# Shaping a minibinder against a head decoration protein

The target is a head decoration protein from Alphaproteobacteria.

Target sequence: MANITPPYVDPGRAAFEELDTYLQNHLLAGSHPELAPAYSFPIPLNANYAQFTVLGLNATGELVPAVTGSTDPDDDVQAIGVLAHAVSRGGAGSPAVNGQVFYSGCFNQDALVWDASFSTDALKQAAFRGAPTPTTIIVAKRA

Starting binder: HHYYYDYYDDYYTLRIYIDYYDDDYYVLELYGFNDDNGYLNVFILYYDEDGTDEHNKTFKIKLDDDDYDDDYIKDFLKKLAFYYYYYYIRQ

Predicted starting complex, target first:
Amino acid sequence: MANITPPYVDPGRAAFEELDTYLQNHLLAGSHPELAPAYSFPIPLNANYAQFTVLGLNATGELVPAVTGSTDPDDDVQAIGVLAHAVSRGGAGSPAVNGQVFYSGCFNQDALVWDASFSTDALKQAAFRGAPTPTTIIVAKRA
Amino acid sequence: HHYYYDYYDDYYTLRIYIDYYDDDYYVLELYGFNDDNGYLNVFILYYDEDGTDEHNKTFKIKLDDDDYDDDYIKDFLKKLAFYYYYYYIRQ
Repeated sequence: MANITPPYVDPGRAAFEELDTYLQNHLLAGSHPELAPAYSFPIPLNANYAQFTVLGLNATGELVPAVTGSTDPDDDVQAIGVLAHAVSRGGAGSPAVNGQVFYSGCFNQDALVWDASFSTDALKQAAFRGAPTPTTIIVAKRA
Repeated sequence: HHYYYDYYDDYYTLRIYIDYYDDDYYVLELYGFNDDNGYLNVFILYYDEDGTDEHNKTFKIKLDDDDYDDDYIKDFLKKLAFYYYYYYIRQ
């Protein structure tokens, strides 16, 4: 039995509208590194990213999908974080939007959203090995 | 028991450590932000110290109040954590 006693049974209906979603897979593959609070970065026009997309930064510091194994290595995008919440931004003239990325955690590779260039388990598990500080992410398969 | 709360740049973090009698403990974490459509988005994660057992859920909550001050959101997130624990984890 847990140590927490619930303070209430019903949170009240006038105060909020609840919309639920569920993951198909567990997010974590281990408890270390600890899941850390997100960093905030802008997203480009027309971006539409699902929760837990593996992202890096483009040349102007905006969040874009990580990409590996490009014919020209300068087209690769180093993974630096995992998107905490789904975000999208409209086309030209639309307001600036930021995404929040976890920069630390031990993630289940099957819960993350990957660019097609990460075609193997080995590529996914290696995705963050080149990431600069403060990123401390491990990707693993759950048993 | 022990909890940690942080609010920075419109991003909310709440972490609660839940002890069990057999020396195991679990962590209940909530990560929240207000989107630009008036919703509070909350990702909740409940996991054991080894990361073997996990429960997770995402809420997208439209708060009916006219203000989202930090104390209100902090109190709401604590209540949501207990609600989630009571209804989804414990029973």

Every structure and outcome here is a computational prediction, and none comes from an assay.

## Variant 1

Could E29S+F33Y+V42T strengthen binding to the target?

Result: No, predicted binding falls.

In the starting binder's strands 3 and 4, Phe33 rests against target His85, while Glu29 and Val42 only graze target Leu35 and His85, respectively. The variant has no reliable pose, so contacts cannot explain the loss.

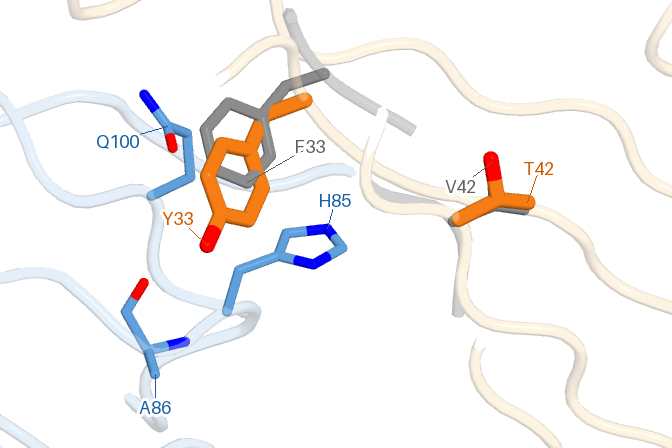
F33Y and V42T laid onto the earlier pose near target His85 and Gln100, with old side chains gray, new ones orange and target residues blue. Each close-up shows one of several predicted models, with close polar atoms joined by dashes; the text follows the consensus of the predictions, so the two can differ.

## Variant 2

Would ordering Y20D+Y47E+D50A give us a better binder?

Result: No, the prediction is a worse binder.

Binder Tyr47, on strand 4, lies against target Leu28, whereas Tyr20 and Asp50 make little or no contact. A charged glutamate probably suits that leucine poorly, but the variant cannot be placed confidently enough to tell.

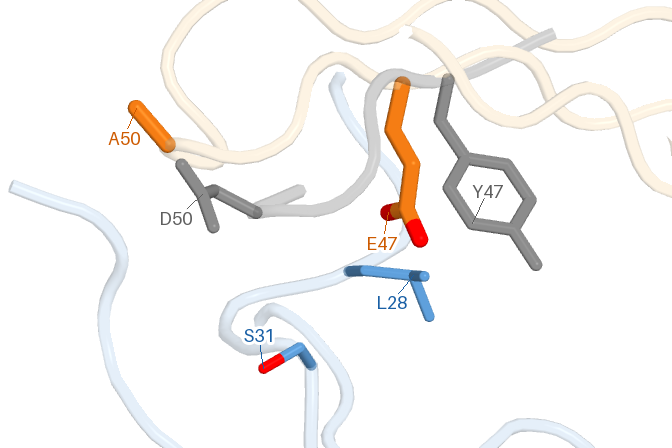
Y47E and D50A near target Leu28 and Ser31.

## Variant 3

Is Y31F+F43L+E54D an improvement over the starting design?

Result: Yes, a predicted improvement, and it becomes the current lead.

The pose shifts. On binder strand 3, Phe31 keeps target Leu35 and Phe102 and adds Pro37, a nonpolar patch that may prefer a side chain without a hydroxyl. On strand 4, the smaller Leu43 holds target Phe52 and Phe102 but releases Leu27, which binder Leu45 picks up. On strand 5, Asp54 gains a salt bridge to target Arg142. Any of the three swaps could be responsible.

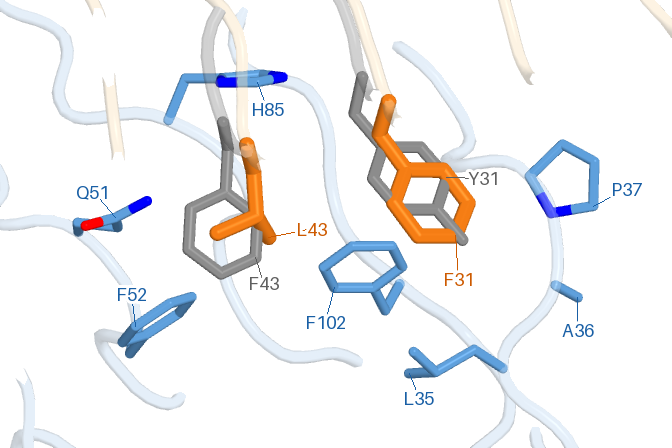
F43L and Y31F among target Leu35, Pro37, Phe52 and Phe102.

## Variant 4

What happens to affinity when F33Y+D54N is introduced?

Result: Predicted affinity falls sharply.

Binder Tyr33 keeps target Gln100 and adds His85. Neutral Asn54 loses the salt bridge to target Arg142, and its hydrogen bond moves from the backbone of target Leu27 to that of Leu28. The lost charge is a plausible cause, though untested alone.

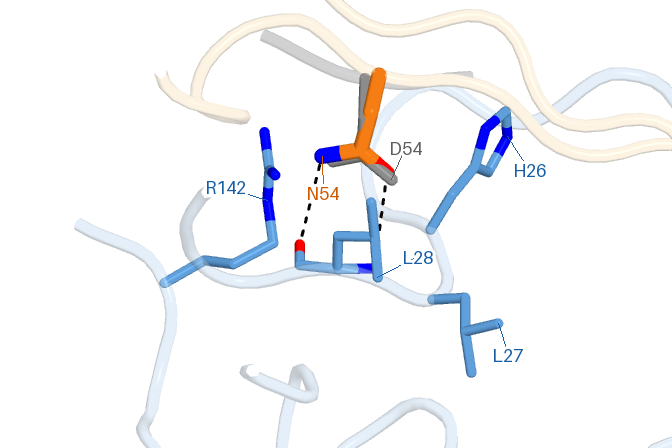
D54N beside target His26, Leu27, Leu28 and Arg142.

## Variant 5

Could F59N+Y83T tighten the binder's hold?

Result: No, it is predicted to reduce binding.

On binder strand 5, Asn59 trades the phenylalanine's packing against target Leu19 for a hydrogen bond to Asp20. On the helix, Thr83 loses the tyrosine's contact with target Pro7. One exposed hydrogen bond probably cannot repay two lost ring contacts.

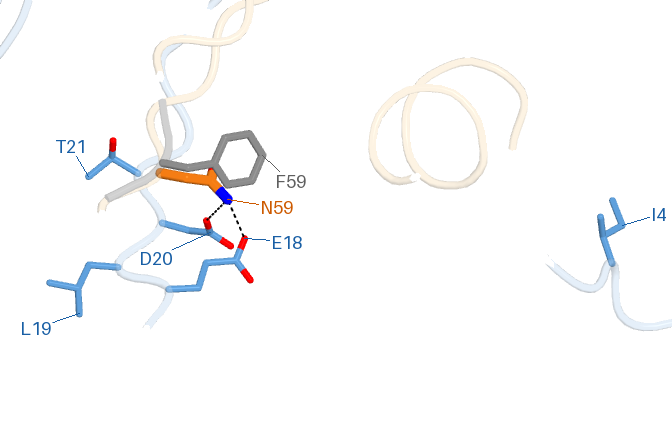
F59N near target Leu19 and Asp20.

## Variant 6

Would ordering L43K+T52S+K62L get us a stronger binder?

Result: No, the model expects a far worse one.

In the current lead, Leu43 sits against target Phe52 and Phe102, while Thr52 and Lys62 hydrogen-bond through their backbones to target Arg142 and Ala15, respectively. No dependable pose emerges for the variant. Burying lysine's charge against two phenylalanines is the natural suspect, but this remains an inference.

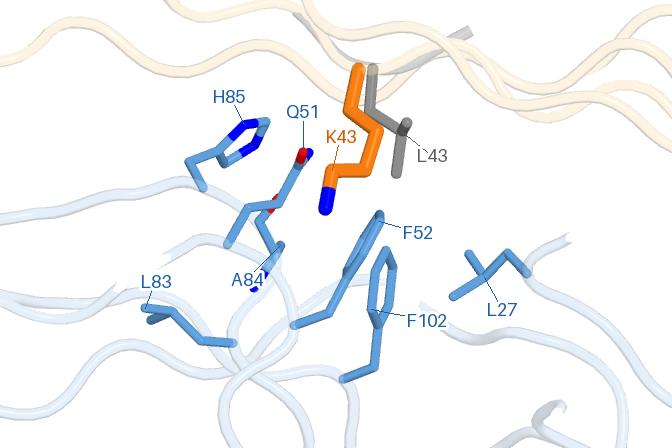
L43K laid onto the earlier pose, near target Phe52 and Phe102.

## Variant 7

Is F33Y+F59Y an improvement over the current lead?

Result: Yes, a predicted improvement, and both swaps carry forward.

Binder Tyr33 touches target Gln100 just as phenylalanine did. As the pose shifts, Tyr59 leaves target Leu19 for Phe16 and Glu18, and binder Lys79 reaches target Pro7. A ring with a polar tip may suit that mixed surface. F33Y also appeared in variant 4, which strengthens the suspicion against D54N.

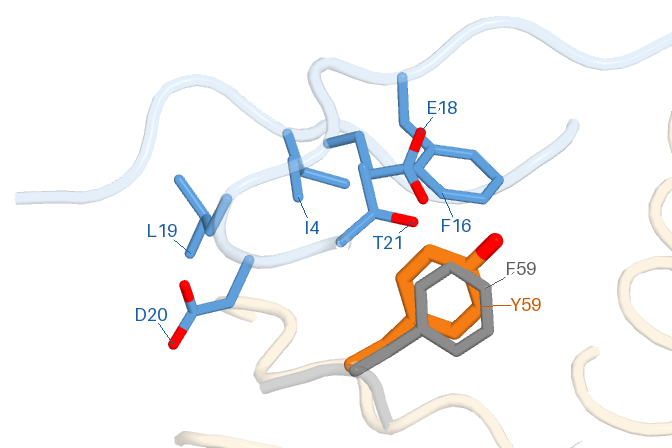
F59Y near target Phe16, Glu18 and Leu19.

## Variant 8

What happens to affinity with Y33F+D53E?

Result: Predicted affinity rises, making this the current lead.

Binder position 33 stays against target Gln100. In the loop before strand 5, Asp53 only brushed the target, but Glu53 lies along target His26, Leu27 and Leu28 and hydrogen-bonds to both leucines' backbones. Its own backbone bonds to target Arg142. The extra methylene probably lets the carboxylate reach the backbone amides, although the swaps are not separated.

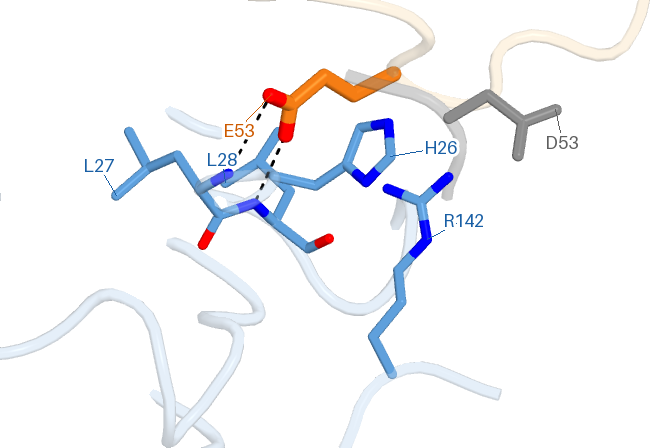
D53E beside target His26, Leu27, Leu28 and Arg142.

## Variant 9

Could K57S+Y83I boost binding?

Result: No, binding is expected to weaken.

Binder Lys57, on strand 5, forms a salt bridge with target Glu18, which short, neutral serine cannot replace. Tyr83 now rests on target Phe16, while Ile83 finds no stable partner. Either loss could matter.

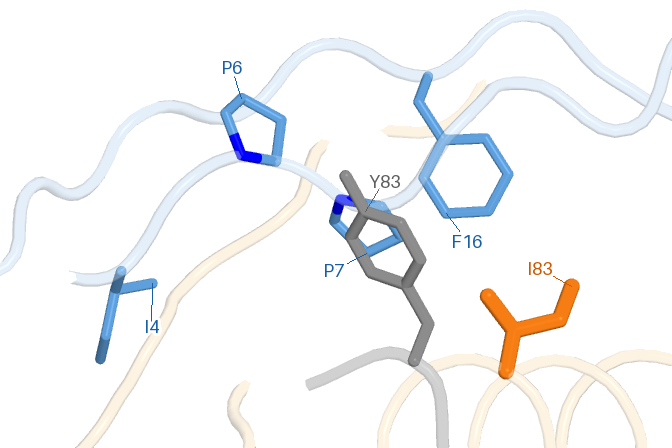
Y83I near target Pro7 and Phe16.

## Variant 10

Would ordering N56E+F76L+Y88H give us a better binder?

Result: No, it is predicted to be far worse.

On binder strand 5, Asn56 hydrogen-bonds to the backbone of target Asn25, whereas Glu56 bonds to that of Leu27. This may crowd negative charge near binder Glu53. On the helix, Leu76 loses a faint contact with target Phe16, and His88 loses the tyrosine's hydrogen bond to target Glu18. The blame cannot be apportioned.

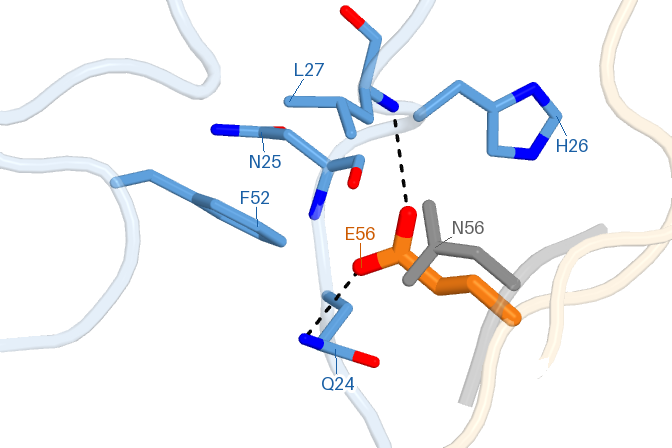
N56E near target Asn25 and Leu27.

## Variant 11

Is D67A+Y83Q an improvement over the current lead?

Result: No, it is a predicted step backward.

The binder's loop residue Asp67 only skims target Arg13, so alanine gives up little contact. Gln83 meets target Pro7 instead of Phe16. Three replacements of Tyr83 have now appeared in poorer variants, suggesting that its broad ring is useful, though each came with another swap.

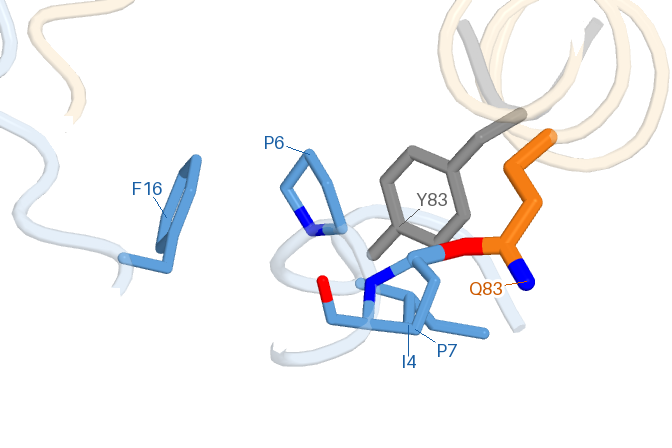
Y83Q near target Pro7 and Phe16.

## Variant 12

What happens to affinity when F33P+K62E is introduced?

Result: Computed affinity drops steeply.

Binder Pro33 loses target Gln100, and nearby Phe31 loses target Pro37. Glu62 hardly reaches target Ala15, against which the lysine lay. Proline lacks a backbone amide hydrogen and may distort strand 3, which could explain the neighboring loss.

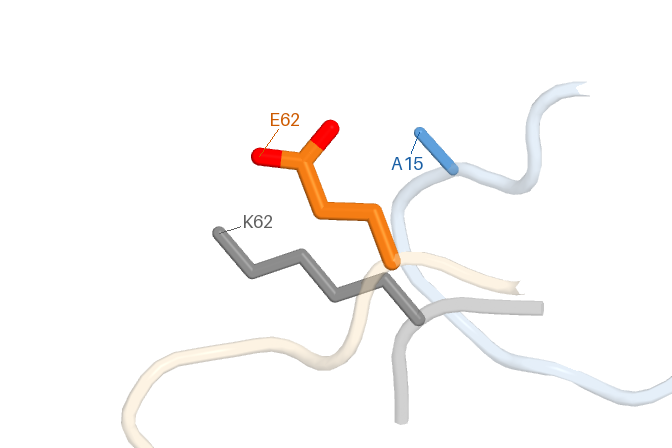
K62E beside target Ala15.

## Variant 13

Could F31M+F33Y+Y88E strengthen binding?

Result: Yes, it is predicted to boost binding, and becomes the current lead.

Binder Met31 keeps target Leu35 and Phe102 and exchanges Pro37 for Ala36, perhaps because a flexible nonpolar chain can follow the shifted pose. Tyr33 spans target His85 and Gln100. Glu88 gives up the hydrogen bond to target Glu18, so that bond appears dispensable. No single swap can claim the gain.

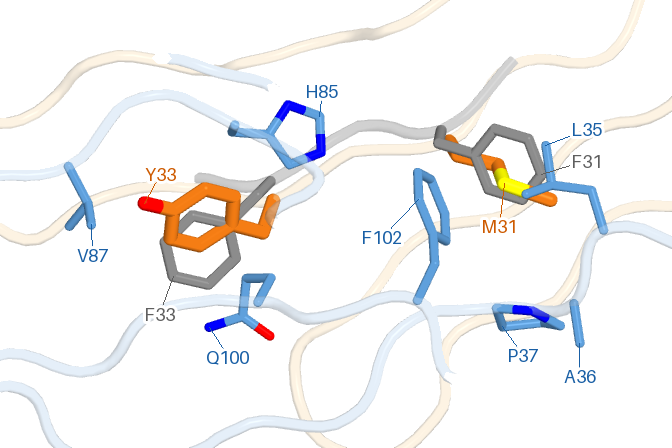
F31M and F33Y among target Leu35, Ala36, His85, Gln100 and Phe102.

## Variant 14

Would ordering L43F+K60L get us a stronger binder?

Result: No, the prediction is a much weaker one.

Both swaps add contacts: binder Phe43 gains target Leu27 and Gln51, and Leu60, on strand 5, gains target Leu19 and a backbone bond to Glu17. But the pose moves, with binder Tyr11 losing its packing on target Pro37 and His85, and Leu45 losing target Leu35. The bulkier ring may displace the sheet, so local gains can mislead.

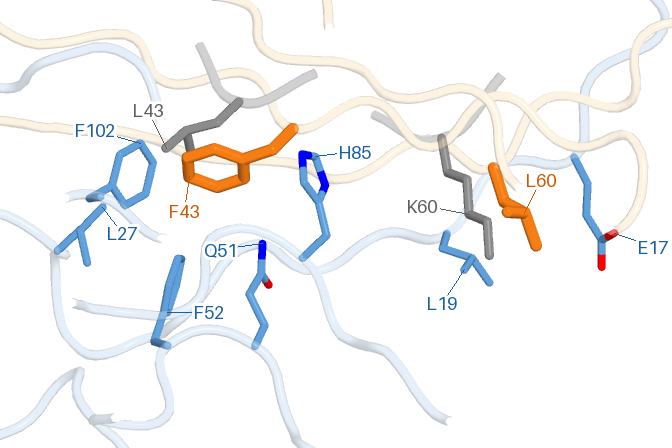
L43F and K60L near target Glu17, Leu19, Leu27, Phe52 and Phe102.

## Variant 15

Is Y33S+N56V+K60T an improvement over the current lead?

Result: No, it is predicted to be a large step backward.

Binder Ser33 scarcely reaches target His85 and Gln100. Val56 exchanges the hydrogen bond to target Asn25 for packing on Leu23 and Phe52, and Thr60 meets target Leu19. These additions apparently cannot offset the lost ring and bond, or binder Leu45 slipping off target Leu28 and Leu35.

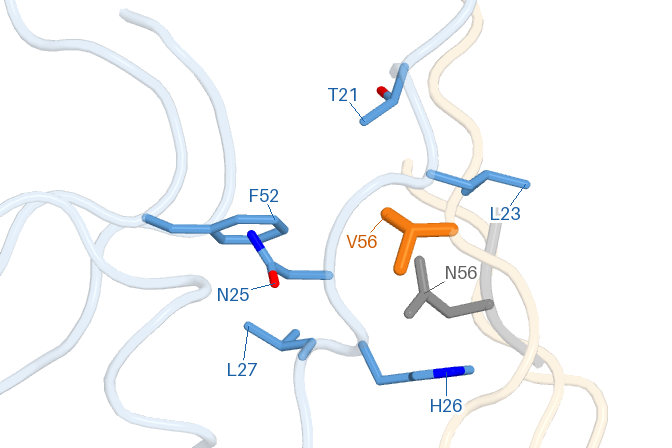
N56V near target Leu23, Asn25 and Phe52.

## Variant 16

What happens to affinity with E53R+D54E?

Result: Predicted affinity falls a long way.

Binder Arg53 keeps none of the glutamate's contacts. Arginine cannot accept hydrogen bonds from backbone amides, and target Arg142 may repel it. Binder Glu54 takes over the bonds to target Leu27 and Leu28, as in the starting design, but the pose shifts and Tyr11 leaves target His85. Which position supplies the carboxylate seems to matter.

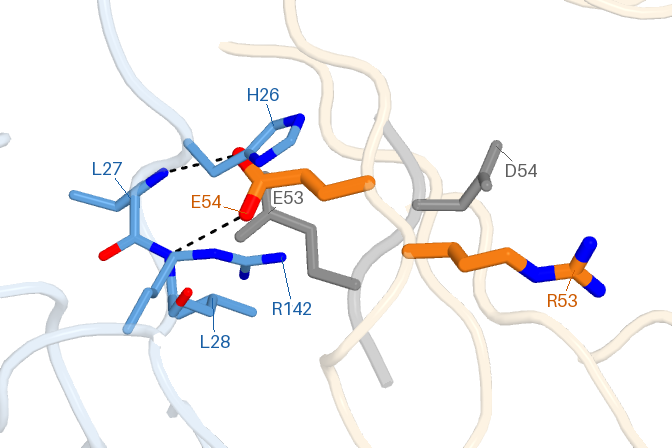
D54E and E53R beside target His26, Leu27, Leu28 and Arg142.

## Variant 17

Could D64R+Y72R boost binding?

Result: No, modelled binding weakens.

Neither original residue steadily touches the target. The binder's loop Arg64 gains target Ala15, while helical Arg72 remains out of contact. In the shifted pose, binder Tyr33 loses target His85, and Glu88 approaches the like-charged target Glu18. The swapped residues' own contacts do not explain the decline.

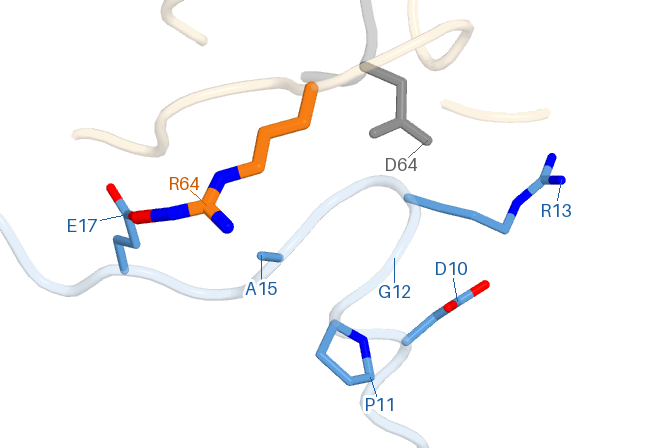
D64R near target Arg13 and Ala15.

## Variant 18

Would ordering Y11S+Y59I give us a better binder?

Result: No, we should expect a far worse one.

On binder strand 2, Tyr11 covers target Pro37, Ala38, His85 and Gln100 and hydrogen-bonds to His85. Serine retains only a glancing contact with target Ala38. Binder Ile59 gains packing on target Glu18, where Tyr59 merely brushed Phe16. Losing so well connected a ring is the likelier cause.

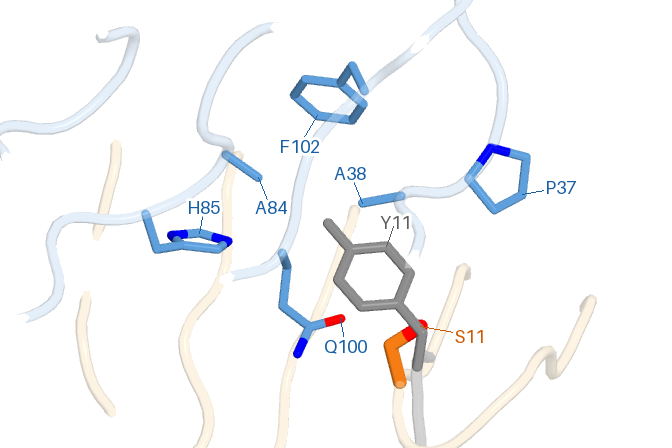
Y11S among target Pro37, Ala38, His85 and Gln100.

## Variant 19

Is K79F+Y86I an improvement over the current lead?

Result: No, it is a large predicted setback.

On the binder's helix, Phe79 contacts target Tyr8 and Pro11, whereas lysine lay on Pro7. Ile86 loses the tyrosine's contact with target Ile4. Binder Leu45 also leaves target Leu28 and Leu35, suggesting that rearranging the helix contacts unsettles the sheet.

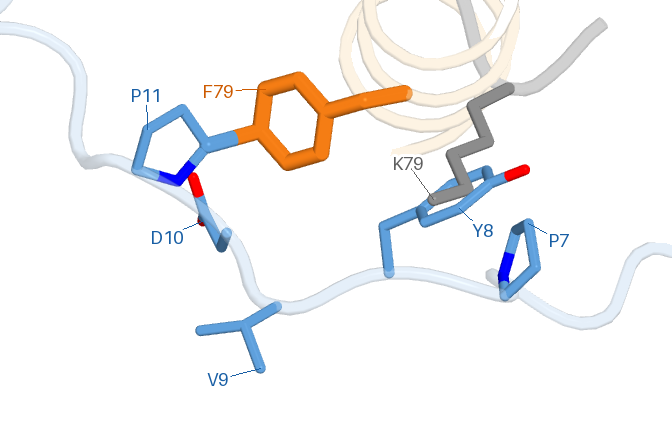
K79F near target Pro7, Tyr8 and Pro11.

## The overall best design

Variant 13 is the best, with a confidently modelled interface and far better predicted binding than the start. Its net changes are Y31M+F33Y+F43L+D53E+E54D+F59Y+Y88E.

Final binder: HHYYYDYYDDYYTLRIYIDYYDDDYYVLELMGYNDDNGYLNVLILYYDEDGTEDHNKTYKIKLDDDDYDDDYIKDFLKKLAFYYYYYEIRQ

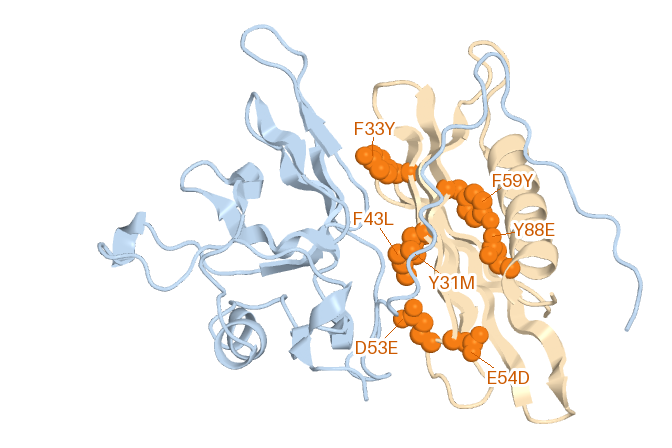
The final complex, with the target pale blue, the binder pale orange and side chains that differ from the start as orange spheres.

## What this target wants

Because swaps always came in groups, these preferences are inferences. The predictions favor a nonpolar center on the binder's sheet: Met31 and Leu43 against target Leu35, Phe52 and Phe102, with Leu45 and Tyr47 covering target Leu27 and Leu28. Beside it they favor rings, with Tyr11 and tyrosine or phenylalanine at 33 facing target His85 and Gln100.

Along target Asn25 to Leu28, they favor polar partners for the backbone: binder Glu53, Asp54 and Asn56. Near the target's N-terminus, they favor keeping binder Lys79 and Tyr83 on target Pro7, and Tyr86 on target Ile4.

They disfavor lysine or a bulky ring at binder position 43, proline or serine at 33, arginine at 53, and smaller replacements for the interface tyrosines. Extra contacts at one position also tend not to pay when the rest of the sheet loses its hold.